A binder for this site has to cover oily side chains while accommodating the charged ones that lie among them. The target, an HTH LytTR-type domain-containing protein from Prevotellaceae, presents a helix that mixes leucines with glutamates, next to strands and loops bearing aromatic rings. All structures and outcomes here are computed predictions, and none has been measured in an experiment.

Target sequence: MEWLKITTNSEIIRIPTDEIIFIKGDGNYSDIFLANGKKENVISQLHDLMDKLTTLNYNPFYRVGKSLIINRNYVFKVNPGLQRIILSNSRLEKDILIKASKDALKKLKEKLETETEEELTLAKELITEKEGGNS

Starting minibinder, 92 residues: HLTPAERELERFEETVAFRKRRRRRIRALFPRLERRYEMIMERGEREGSLTPAEEEYARVAEEFFAKFGEGAEEAWARQAREDEERLRRLRQ

This is the structural model for those sequences.
């Protein structure tokens, strides 16, 4: 289990990364939206949070535009034409709709599709590959 | 010019390096497939069906889990010990 750790002058905050649905930036602070329906407001800029998240062994977090970090594991649908992302999974009582620019969502969609294709290609390769070679 | 013994050592060193890379790639990929698979199956239950792309992903993921799931780490540890022993013999 990995954690997002934030230390400010007034507090130490640790959040399990699996609980983070998305993060919305607003100037000098960010709102971290959690699977339990709660929102944690932190005095940290979005880029600082993303820098911390990139240090994870498993990092499913993506910047979308200037104001959002999205957890891939909650992405149900990405529709650039309608300028929306739908976030959902079994832990959420209801879907979360987020609006974002068409261009930002086109980039996100392309990135997710590329990664999914890479995952499939690698999985198929590993399944068929001889484990030990012929030594 | 390598001797036959030196050639055998080089080939086996390449085999061991290959095995180590393969294990790392499997370990890195496993959680990515697992999380996406869970989402696909949850989405399919809610929507009543999977898309053809989702069906392909789920099928490949299930095969991957069956091949590299329970028992794989123990088997890899055993193979790693055997590899190290053989390397010691070949390097003498």
């Amino acid at each position: 289990m990995e954690w997002l750790k934030i230390t400010t002058n007034s507090e130490i905050i640790r959040i399990p990364t699996d609980e983070i649905i998305f993060i919305k930036g607003d100037g000098n602070y960010s709102d971290i939206f959690l699977a339990n329906g709660k929102k944690e407001n932190v005095i940290s800029q979005l880029h600082d949070l993303m820098d911390k998240l990139t240090t994870l062994n498993y990092n499913p977090f993506y910047r979308v535009g200037k104001s959002l970090i999205i957890n891939r594991n909650y992405v149900f649908k990405v529709n650039p034409g309608l300028q929306r992302i739908i976030l959902s999974n079994s832990r959420l009582e209801k879907d979360i709709l987020i609006k974002a620019s068409k261009d930002a969502l086109k980039k996100l969609k392309e990135k997710l599709e590329t990664e999914t294709e890479e995952e499939l290609t690698l999985a198929k390769e590993l399944i068929t590959e001889k484990e030990g070679g012929n030594s | 010019h390598l001797t036959p013994a030196e050639r055998e050592l080089e080939r086996f060193e390449e085999t061991v390096a290959f095995r180590k890379r393969r294990r790392r790639r499997i370990r890195a990929l496993f959680p990515r497939l697992e999380r996406r698979y869970e989402m696909i199956m949850e989405r399919g239950e809610r929507e009543g069906s999977l898309t053809p792309a989702e069906e392909e992903y789920a099928r490949v993921a299930e095969e991957f889990f069956a091949k590299f799931g329970e028992g794989a780490e123990e088997a890899w540890a055993r193979q790693a010990r055997e590899d190290e022993e053989r390397l010691r013999r070949l390097r003498q």

Each mutation is made in the binder, on the best design so far, and judged against that design.

## Mutant 1: R19H

What does histidine do in place of R19, on the binder's first helix?

Prediction: R19H ranks about the same. Arginine only grazes target E131 and G132, and histidine grazes just G132, so there is probably little to lose.

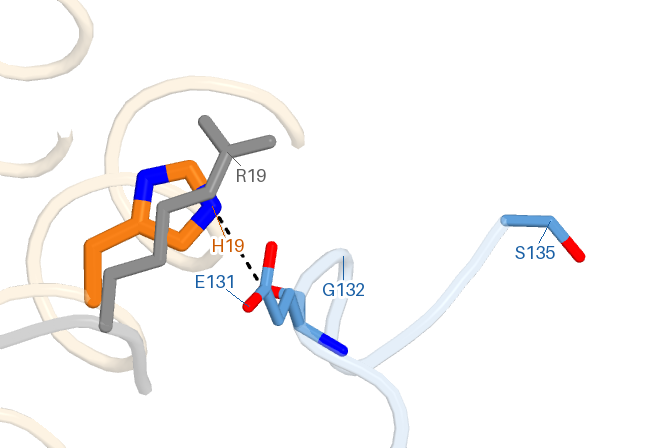
R19H near target E131, G132 and S135, with the old side chain gray, the new one orange and target residues blue. Dashes in these pictures mark polar contacts in a single prediction; a bond that most other predictions lack is treated as absent in the text.

## Mutant 2: R46Y

How does tyrosine compare with arginine at position 46, late in the first helix?

Prediction: R46Y ranks lower. Arginine lies against target F76, hydrogen-bonds to S88 and forms a salt bridge with D95. Tyrosine keeps only the F76 contact, which suggests that a neutral ring cannot make up for the polar links.

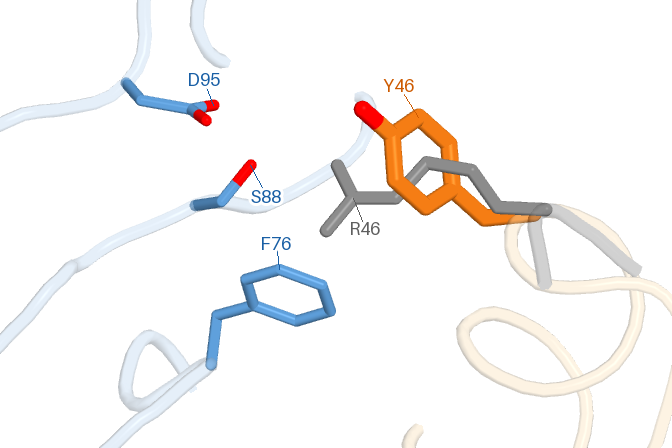
R46Y with target F76, S88 and D95.

## Mutant 3: M39K

What happens when M39, on the first helix, becomes a charged lysine?

Prediction: M39K comes out behind. Methionine rests against target N73, Y74 and V75, whereas lysine gives these up for a hydrogen bond to the S88 backbone. The lost packing apparently outweighs both that bond and new links from binder R36 to target T116 and E119.

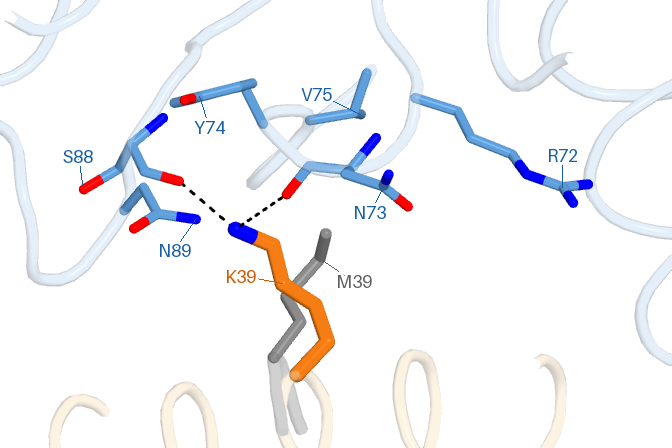
M39K with target N73, Y74, V75 and S88.

## Mutant 4: F64R

How does arginine fare in place of F64, on the binder's second helix?

Prediction: F64R is a large predicted loss. Phenylalanine covers target A123, L126 and I127, but arginine reaches only I127, and binder F68 loses its contacts too. Putting a charge on this hydrophobic patch likely costs far more than new salt bridges elsewhere return.

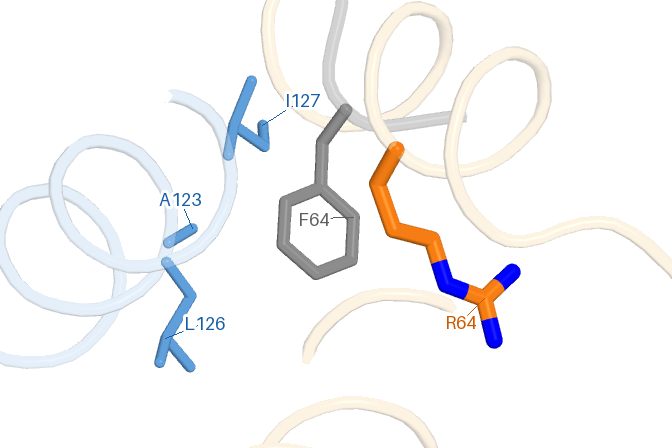
F64R with target A123, L126 and I127.

## Mutant 5: R46I

What if binder position 46 carries a branched, nonpolar isoleucine?

Prediction: R46I is inferior by the score. Isoleucine makes no lasting contact where arginine engages target F76, S88 and D95, probably because it lacks both reach and charge.

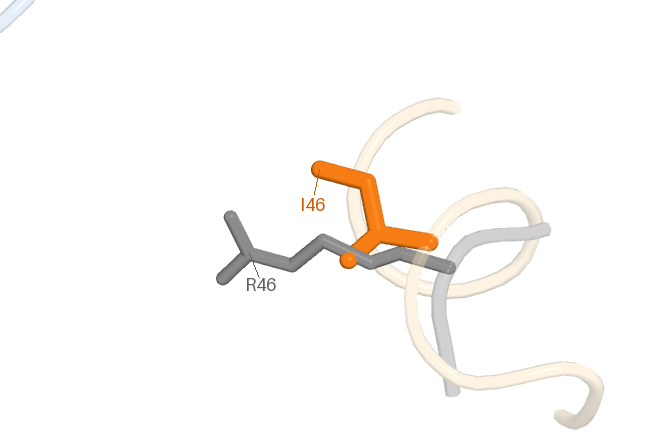
R46I, with the old binder overlaid on the new pose and no target residue near enough to draw.

## Mutant 6: E63Y

What comes of exchanging E63, on the second helix, for tyrosine?

Prediction: E63Y leaves the ranking essentially unchanged. Both side chains lean on target I127, and the ring finds no additional partner.

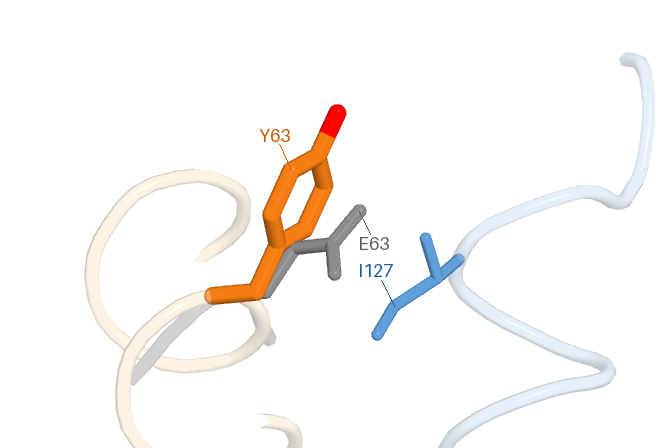
E63Y beside target I127.

## Mutant 7: R19K

Does it matter which positive side chain occupies binder position 19?

Prediction: R19K is about level with the best design so far. Lysine merely brushes target E131, much as arginine brushes E131 and G132. Together with the histidine mutant, this suggests a peripheral position.

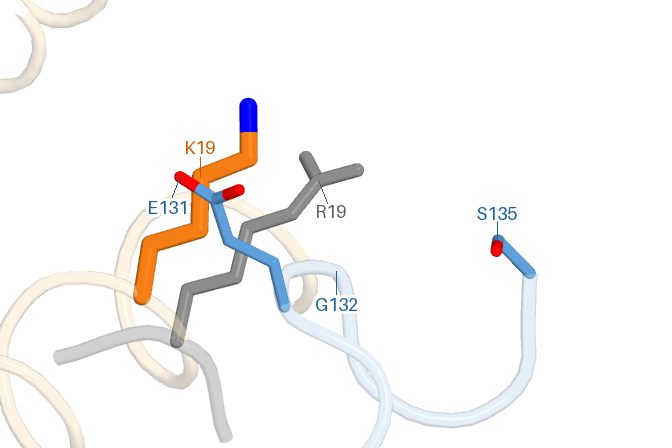
R19K near target E131, G132 and S135.

## Mutant 8: R46A

What is the effect of trimming binder R46 to alanine?

Prediction: R46A is predicted to bind more weakly. The methyl group keeps none of the contacts with target F76, S88 and D95. Tyrosine, isoleucine and alanine all forfeit arginine's polar links, a likely common cause of their losses.

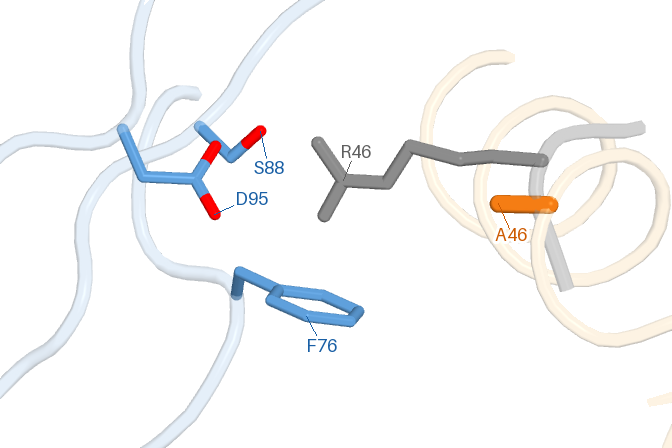
R46A with target F76, S88 and D95.

## Mutant 9: R43K

How does lysine compare with arginine at position 43 of the first helix?

Prediction: R43K ranks higher and is carried forward. Either side chain lies against target F76, so the direct contact does not explain the gain. A nearby adjustment may contribute: binder M39 leaves target N73 for F76 and N89, although binder E42 loses contacts with target S90.

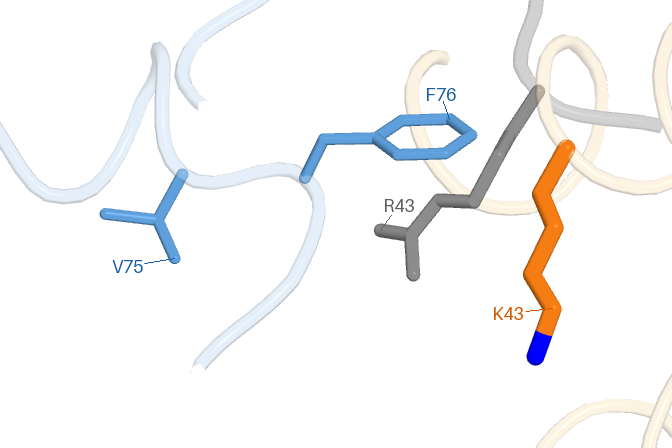
R43K with target V75 and F76.

## Mutant 10: R36V

What follows when valine replaces R36 on the first helix?

Prediction: R36V ranks lower. It removes a positive charge close to target R72, which might seem helpful, but valine hardly reaches R72 or E119. These contacts leave the loss unexplained, though arginine's ability to pair with target E119, seen in the M39K mutant, may matter.

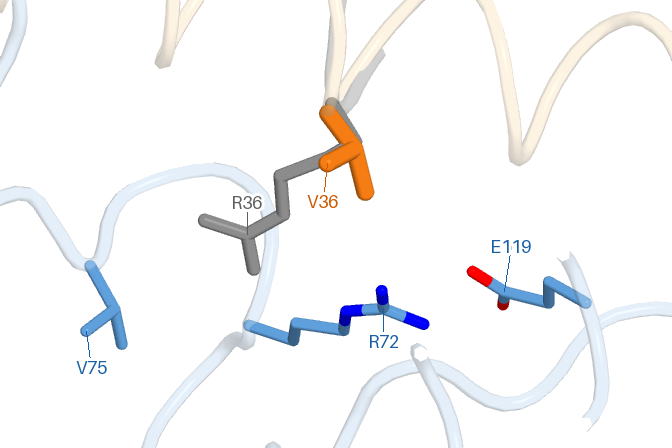
R36V with target R72, V75 and E119.

## Mutant 11: V60M

What does the longer methionine do in place of V60 on the second helix?

Prediction: V60M makes no clear difference. Methionine keeps valine's contacts with target L120 and K124 and adds A123 and I127. Touching more residues does not by itself raise a design's rank.

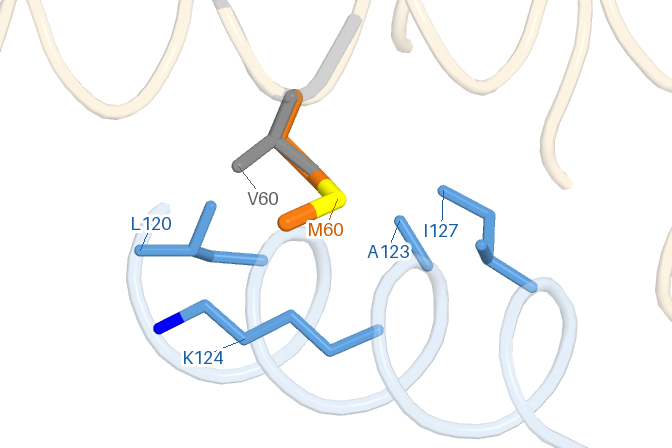
V60M with target L120, A123, K124 and I127.

## Mutant 12: F18Y

What if F18, on the first helix, acquires a hydroxyl group?

Prediction: F18Y ranks about the same. Tyrosine retains the packing against target E129 and G132, adds E131, and hydrogen-bonds to E129 and the K130 backbone. Such bonds to a terminal loop may do little more than replace bonds to water.

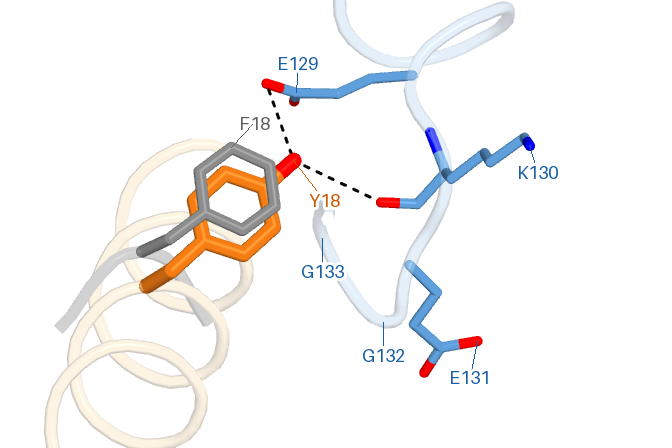
F18Y along the target loop from E129 to G133.

## Mutant 13: E63W

How does tryptophan fare at binder position 63?

Prediction: E63W is effectively a tie. Like glutamate and tyrosine, tryptophan touches only target I127, so neither charge nor ring size seems important here.

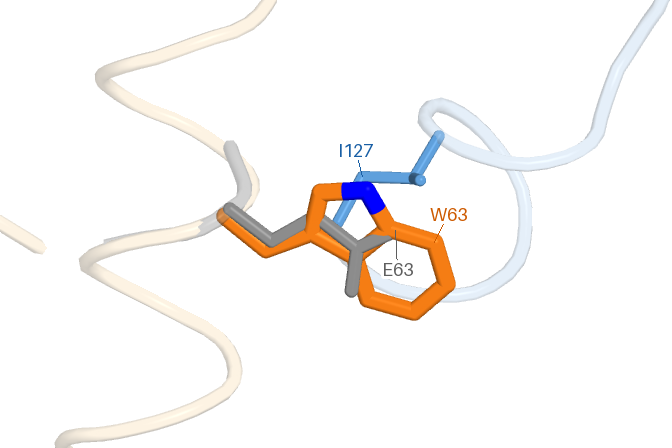
E63W beside target I127.

## Mutant 14: F68H

What happens when F68, on the second helix, becomes the more polar histidine?

Prediction: The ranking holds steady with F68H. Packing against target L126 and I127 gives way to a hydrogen bond to the L126 backbone, which may compensate.

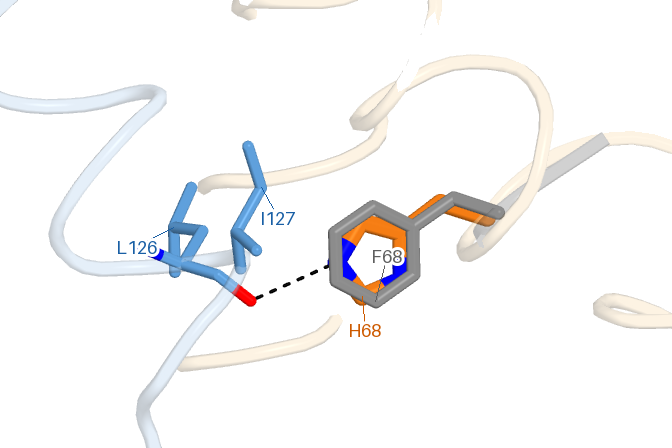
F68H with target L126 and I127.

## Mutant 15: I26E

What does a negative charge do in place of I26 on the first helix?

Prediction: I26E brings neither a clear gain nor a clear loss. Both residues contact target L126, and glutamate's methylene groups may supply the packing while its charge stays in water.

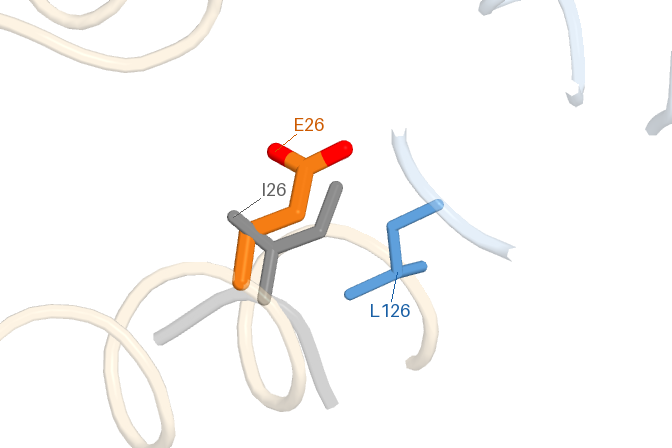
I26E beside target L126.

## Mutant 16: R35G

What results from removing the side chain of R35 on the first helix?

Prediction: R35G comes out ahead and is kept alongside R43K. Arginine forms a salt bridge with target D18 and rests on N73, while glycine only skims N73. However, binder P31 now meets target Y58, and the backbone of binder R32 hydrogen-bonds to target R72. Removing bulk may let the helix settle closer.

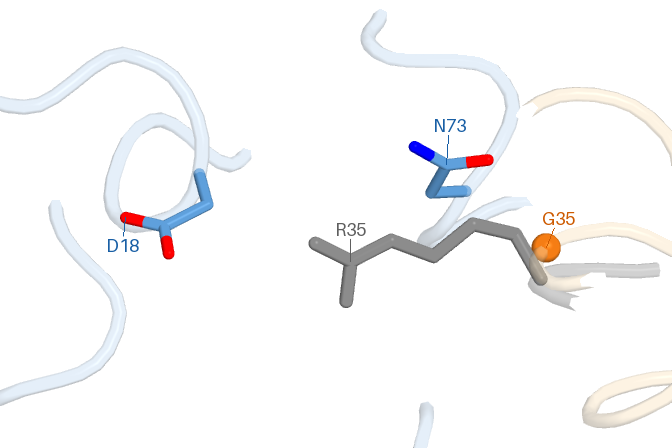
R35G with target D18 and N73.

## Mutant 17: E42Y

How does tyrosine compare with glutamate at position 42 of the first helix?

Prediction: E42Y is predicted to bind more tightly and is retained. Glutamate touches target F76 and N89; tyrosine keeps both, extends over S88 and S90, and hydrogen-bonds to S88. A ring with a hydroxyl plausibly suits this partly aromatic, partly polar surface. Binder M39 also regains target Y74 and V75 while leaving N89.

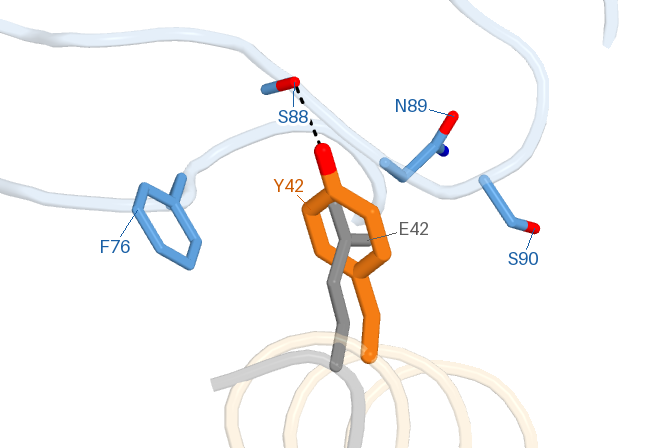
E42Y with target F76, S88, N89 and S90.

## The final design

The best design overall is R43K+R35G+E42Y. It ranks far higher than the start, and its interface is predicted with confidence.

Final sequence: HLTPAERELERFEETVAFRKRRRRRIRALFPRLEGRYEMIMYKGEREGSLTPAEEEYARVAEEFFAKFGEGAEEAWARQAREDEERLRRLRQ

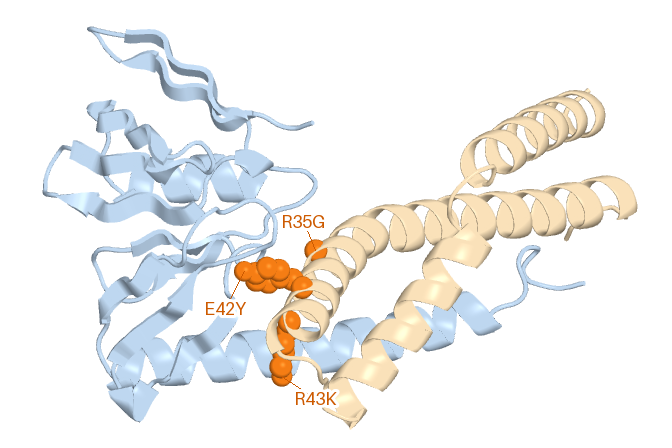
The whole final complex, with the target pale blue, the binder pale orange and the side chains changed by R43K+R35G+E42Y as orange spheres.

## What this target wants

Against the target's helical patch of A123, L126 and I127, the predictions favor a hydrophobic side chain such as binder F64. Around target F76, they favor nonpolar M39, aromatic Y42 with its hydrogen bond, lysine over arginine at binder position 43, and the long, positive R46 reaching target D95. They also prefer glycine to arginine at binder position 35, and arginine to valine at 36, where the final design links to target T116 and E119.

Binder positions 18, 19, 26, 60, 63 and 68 tolerate the mutations tried, without predicted benefit. The changes to avoid, according to the predictions, are neutral replacements for binder R46, valine at 36, lysine at 39 and, above all, arginine at 64.